Minibinder variants against an ArsR family regulator

The target was an ArsR family transcriptional regulator from Mycobacteriales: MSGREELLDLADRWAGLFKLLGDPTRLRLLAVMHHRAPGTATVTDLAEATGVRVATASAALRAMEAAGVVSGERVGREVRYTLDNSRIHDVLHHVGFSHDSYSHESLD

The starting design was a 63-residue minibinder: MTEEERQLLLDSARDIYDALRNFIEIGRELGGITDEQEAEVRRRWRPFRELADRLVALADANA

In silico complex, binder last:
């Protein structure tokens, strides 16, 4: 396999991931979900934490759910979202979202 | 390579550069990261930035 073919293959495999991470609304939502316990964040919580409108957060979360990035679980009258994609989780962890900064600063 | 393949390389590189910028901006907003923390994030992103540079170089070589 030539170096050209390898680079084209890498670009094709990573295109979806980097397009996602290049979207500031989606990246903000993912970052907040990464710092929170799984299954604890509602659409309203995420919108408030990221500073976007609830409708904007809802649309982005539904799009990410359709793409297999997050999952929503109905708990009572609310839906709670979880980052449910190990590849994206590992990338966020690797590049600096490895743990709660408060926990690290407390030398846990 | 086809023009569609060349454009894929350029679009992918742009997305990688945008992702780093967004990650830094969000880190400042959500966590108030220090200059040292930002430098470490940029170090960890270096392989992705270098990949983007290679994609652009390949696209330019086939213009």
């Amino acid at each position: 396999m030539s170096g050209r073919e390898e680079l084209l293959d890498l670009a094709d495999r990573w295109a979806g991931l980097f397009k996602l991470l290049g979207d500031p609304t989606r990246l903000r939502l993912l970052a907040v979900m990464h710092h929170r316990a799984p299954g604890t964040a509602t659409v309203t919580d995420l919108a408030e934490a990221t500073g976007v409108r609830v409708a904007t957060a809802s649309a982005a979360l539904r799009a990410m759910e359709a793409a297999g990035v997050v999952s929503g679980e109905r708990v009572g009258r609310e839906v709670r979202y979880t980052l449910d994609n190990s590849r994206i989780h590992d990338v966020l962890h690797h590049v600096g979202f490895s743990h709660d900064s408060y926990s690290h600063e407390s030398l846990d | 390579m086809t023009e569609e393949e060349r454009q894929l390389l350029l679009d992918s590189a742009r997305d990688i550069y945008d992702a780093l910028r967004n990650f830094i901006e969000i880190g400042r907003e959500l966590g108030g990261i220090t200059d040292e923390q930002e430098a470490e994030v940029r170090r960890r992103w270096r392989p992705f930035r270098e990949l983007a540079d290679r994609l652009v170089a390949l696209a330019d070589a086939n213009a």

The site was mostly helical. It ran along the target's N-terminal stretch, including R4, L7, L8, A11, W14 and F18, continued through L21, G22, L27 and R28, and took in H94, V95 and the loop residue F97. All structures and outcomes here were predicted computationally, and none was tested by experiment.

Each variant was built on and compared with the best design so far, called the reference. The first reference was the starting design, which could not be placed on the target with confidence.

V41M, in the binder's second helix, left the modelled interface about the same. A longer, flexible side chain replaced a branched one, but the binder's placement stayed uncertain, and the mutation was not kept.

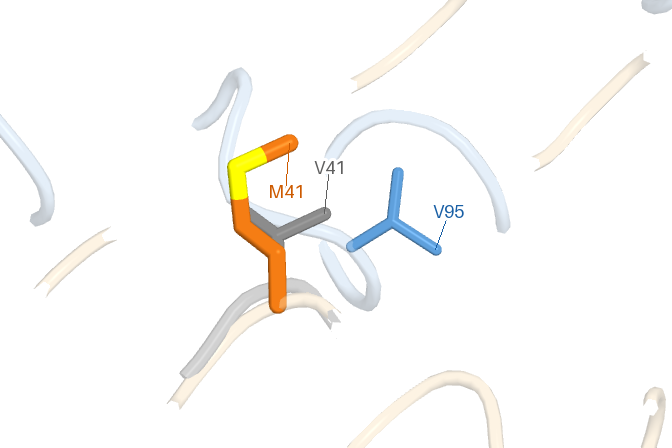
Binder V41M with target V95, the old side chain in gray, the new one in orange and target residues in blue. Here and below, any dashes link polar atoms that lie close in one sampled model; only those that persist from model to model count as bonds in the text.

With F48T, also in the second helix, the modelled interface deteriorated. Threonine offers much less nonpolar surface than phenylalanine, although without a reliable pose no lost contact could be identified.

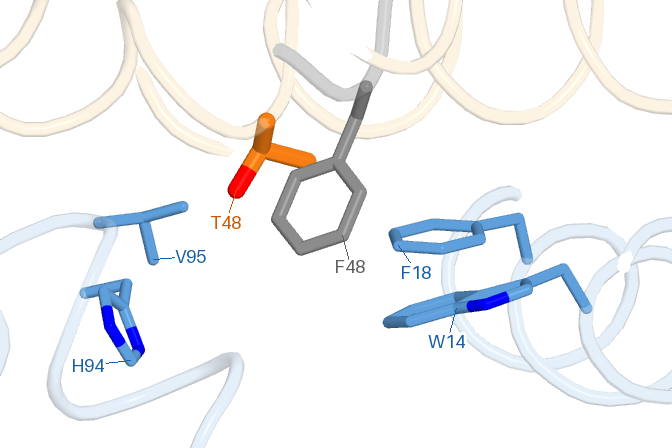
Binder F48T with target W14, F18, H94 and V95.

Pairing E5D in the first helix with F48V also made the modelled interface deteriorate. One mutation shortened an acid, and the other replaced an aromatic ring with a small hydrophobic group. The pose remained doubtful, and their effects could not be separated.

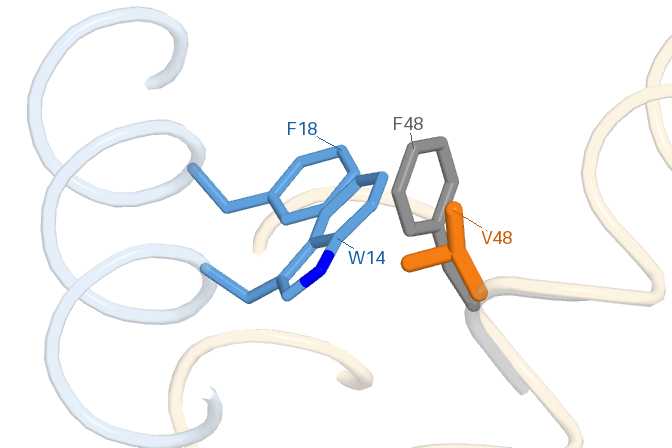
Binder F48V with target W14 and F18, the old binder overlaid on the new pose.

L58Q, late in the second helix, worsened the modelled interface. It put a polar amide in place of a nonpolar side chain, but there were no dependable contacts to explain the result.

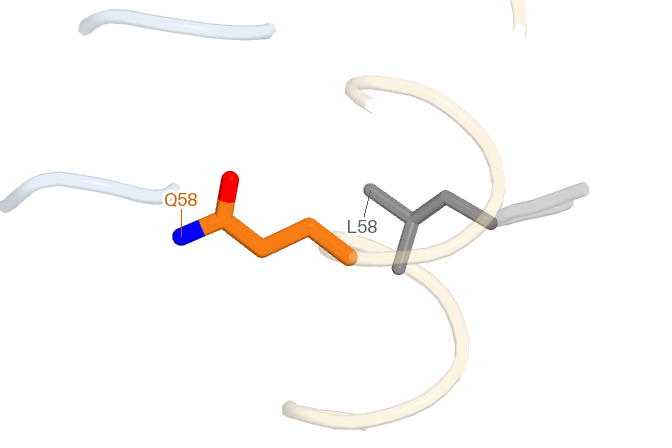
Binder L58Q, the old binder overlaid on the new pose, with no target residue near enough to draw.

The next variant combined E5L with L55I, and the modelled interface deteriorated. The first helix lost a charge, and the second gained a beta-branched residue, generally less suited to a helix. Either could have mattered, and the placement was still unresolved.

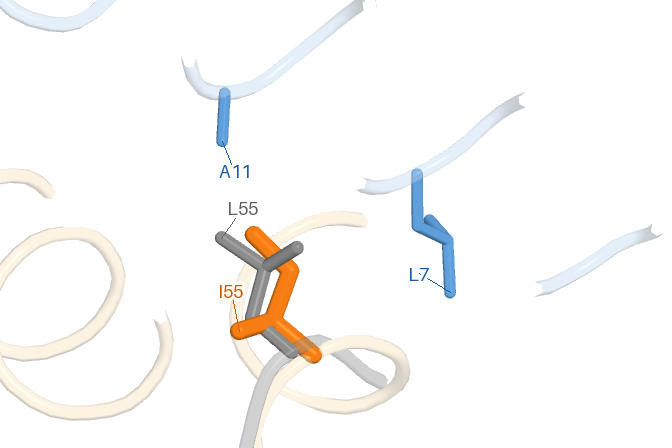
Binder L55I with target L7 and A11.

E5L alone likewise caused a deterioration. Removing the glutamate was therefore unfavorable even without L55I, though no trustworthy pose showed why.

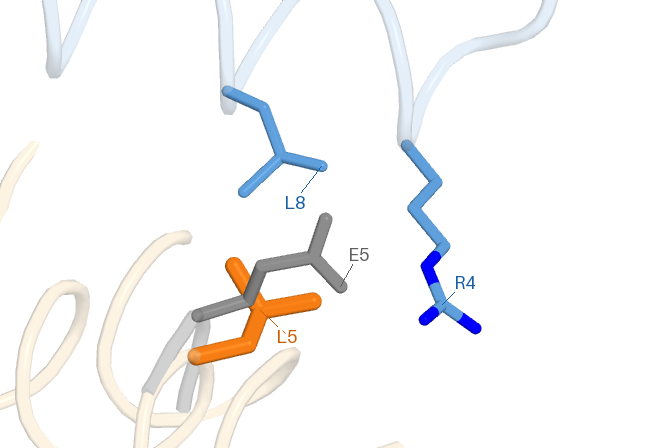
Binder E5L with target R4 and L8.

Under E5G the modelled interface deteriorated as well. Glycine removes the charge and tends to loosen a helix, both plausible costs that the uncertain pose could not confirm. The starting design remained the reference.

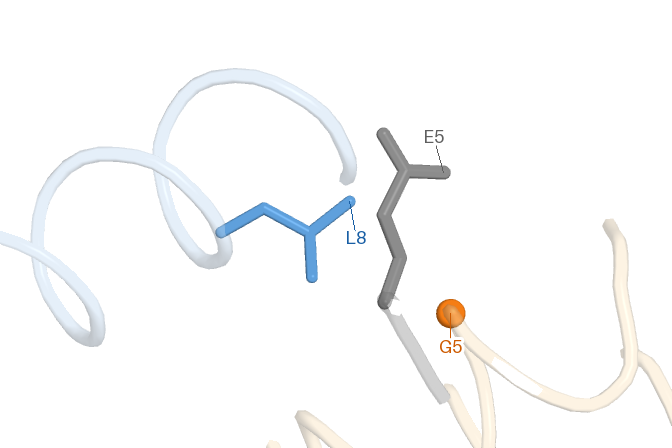
Binder E5G with target L8.

F23W and R54W together worsened the modelled interface. Each helix received a bulky indole ring and the second lost a positive charge. With the binder still unplaced, neither mutation could be singled out.

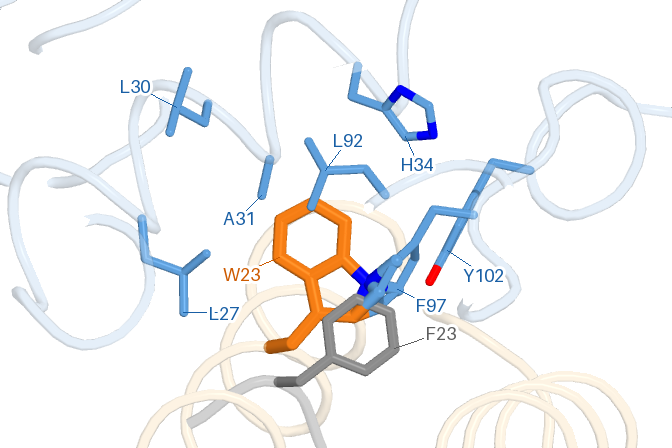
Binder F23W with target residues including L27, A31, L92 and F97.

With S12T, in the first helix, the modelled interface improved greatly. The binder now took a confident pose, with its T12 resting against target A11. Threonine keeps serine's hydroxyl and adds a methyl group, which may have filled the space over the small alanine and helped seat the helix. This variant became the reference.

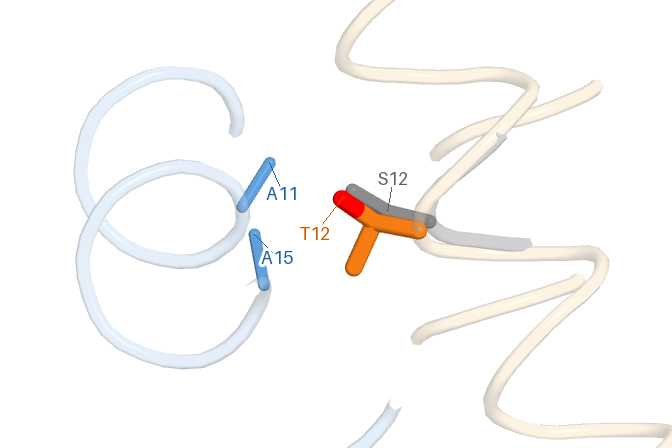
Binder S12T with target A11 and A15.

D18A and G31Q, both in the first helix, improved the modelled interface. Binder D18 had made no consistent contact, whereas A18 grazed target G22. Binder G31 had brushed target H104, whereas Q31 found no lasting partner. These faint contacts explained little. Both new residues favor helices more than those they replaced, so a steadier helix was possible, but neither was tested alone. Both were carried forward.

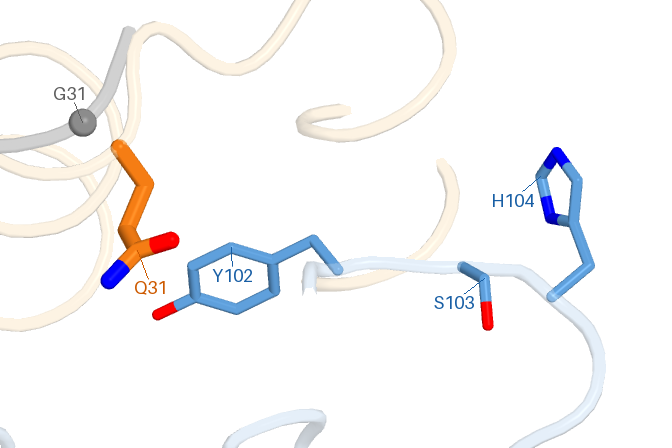
Binder G31Q with target Y102, S103 and H104.

I26H made the modelled interface deteriorate sharply. In the first helix, binder I26 had lain against target L27 and R28, while histidine instead touched P24 and hydrogen-bonded to R28. Binder N22 traded its hydrogen bond to the target G22 backbone for simple packing. Binder T12 gained a hydrogen bond to the target A11 backbone and binder A19 met target F18, but these did not compensate. The patch formed by L27 and the stem of R28 appeared to prefer an aliphatic partner, and I26 was retained.

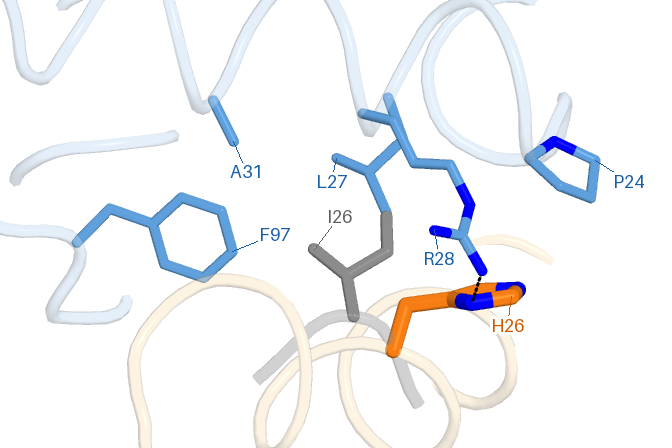
Binder I26H with target P24, L27, R28, A31 and F97.

W45A, in the second helix, brought a large improvement in the modelled interface. Tryptophan had pressed against target F18 and V95, whereas alanine only just reached V95. The gains appeared on the binder's first helix, where A19, F23 and I26 picked up target F18, L21 and F97, respectively. The large ring had probably acted as a wedge, making contacts of its own while holding the neighboring helix away. W45A joined the reference.

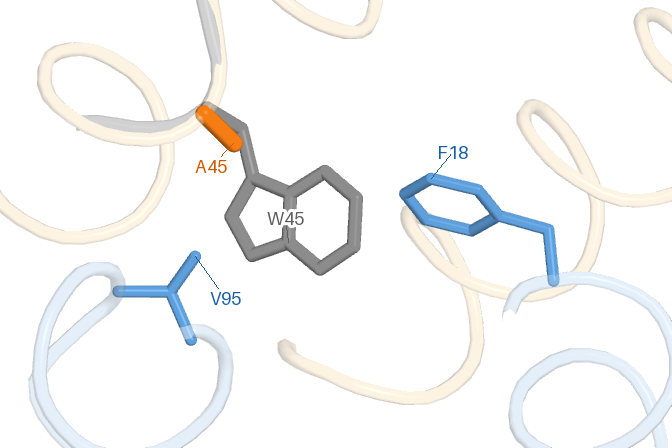
Binder W45A with target F18 and V95.

The charge reversal E5R left the modelled interface essentially unchanged. Binder E5 had formed a salt bridge with target R4 and leaned on target L8, while arginine bridged to target D12 instead. Binder M1 lost target R4, and binder L8 lost target A11 and D12, but binder T12 and L58 gained target A15 and L8, respectively. With both charges nearby on the target, one salt bridge seemed able to replace the other. The reference kept E5.

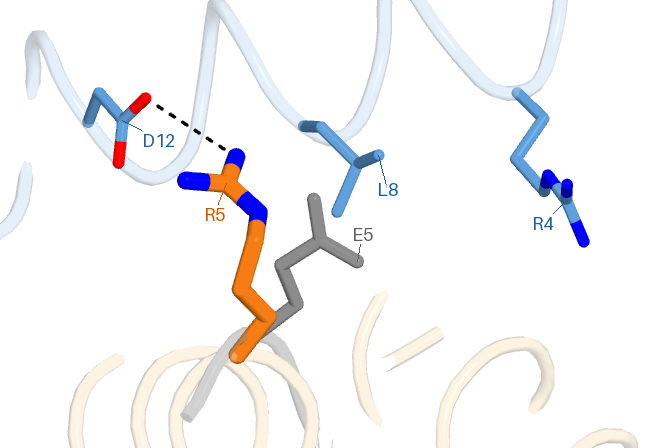
Binder E5R with target R4, L8 and D12.

When E5L was combined with R54I, the modelled interface deteriorated severely. Binder L5 still touched target L8 but could not form the salt bridge to R4, and I54 in the second helix did not hold the contact that R54 had made with target L7. Binder M1, T12 and L55 also lost their packing against target R4, A11 and L7, respectively. Both helices seemed to loosen from the target's N-terminal stretch, and the pair was dropped.

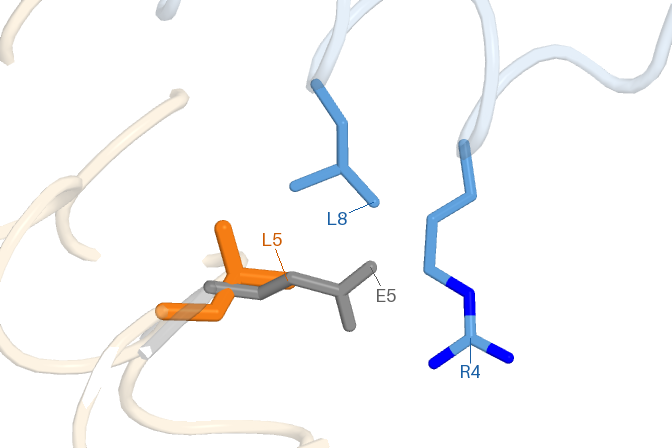
Binder E5L, from the variant also carrying R54I, with target R4 and L8.

D15L, in the first helix, worsened the modelled interface and was not kept. Leucine contacted target F18 and K19 just as aspartate had. Binder T12 gained a hydrogen bond to the target A11 backbone and contact with A15, while binder A18 lost target G22. Aspartate may have suited the positive charge of K19, although no salt bridge was seen.

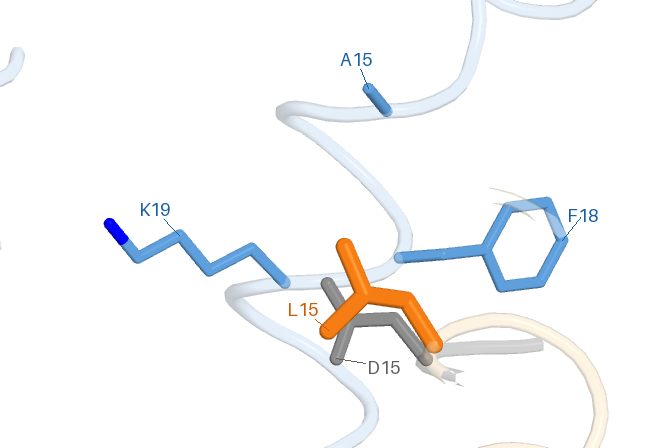
Binder D15L with target A15, F18 and K19.

R54I alone made no appreciable difference to the modelled interface, and the reference stood. Isoleucine lay against target L7 as arginine had, suggesting that this contact needed only a hydrocarbon surface. The severe loss in the earlier pair thus pointed to E5L, alone or in combination with R54I.

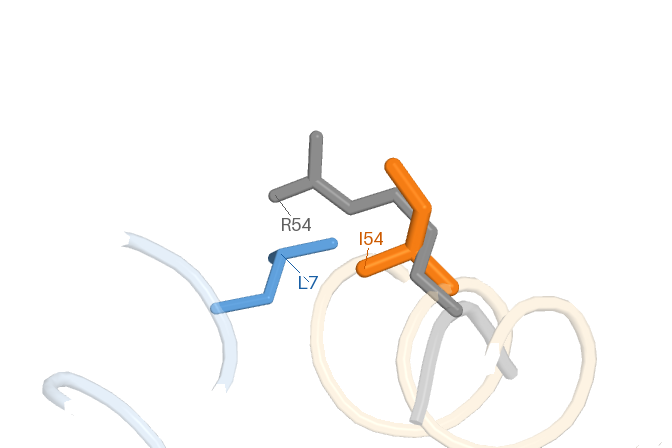
Binder R54I with target L7.

The best design carried S12T, D18A, G31Q and W45A, and its confidently modelled interface was greatly improved over the start: MTEEERQLLLDTARDIYAALRNFIEIGRELQGITDEQEAEVRRRARPFRELADRLVALADANA

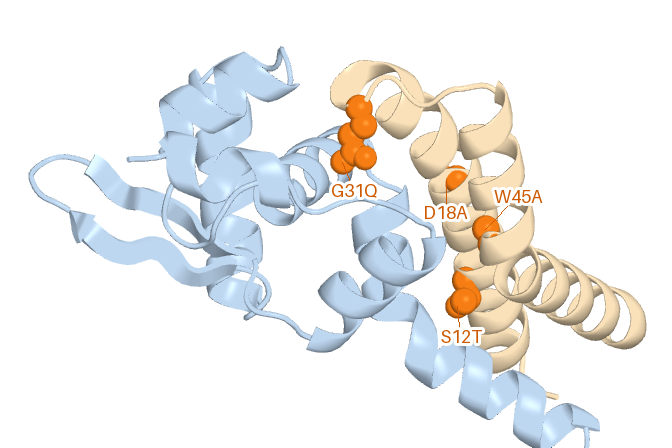
The final complex, with the target in pale blue, the binder in pale orange and side chains differing from the start as orange spheres.

Overall, the predictions favored a long, mostly nonpolar face spread over two helices. On the binder's first helix, L8, L9 and T12 covered the target around L8 and A11, I16 and A19 met target F18, and F23 and I26 covered the patch of target L21, L27, V95 and F97. On the second helix, F48 sat against target W14, F18 and V91, while L51, R54, L55 and L58 lined the region of target L7 and L10. Polar contacts flanked this face. Binder E5 and E29 formed salt bridges with target R4 and R28, respectively, binder N22 hydrogen-bonded to the backbone of target L21 and G22, and binder R44 hydrogen-bonded to target H94.

Among the binder positions varied, the predictions preferred threonine over serine at 12, aspartate over leucine at 15, an aliphatic side chain at 26 and a small one at 45, with A18 and Q31 supported only as a pair. Position 5 did best with a long charged residue of either sign, and position 54 accepted arginine or isoleucine. The predictions disfavored leucine or glycine at 5, histidine at 26 and tryptophan at 45, and, on weaker evidence from uncertain poses, polar replacements for F48 or L58.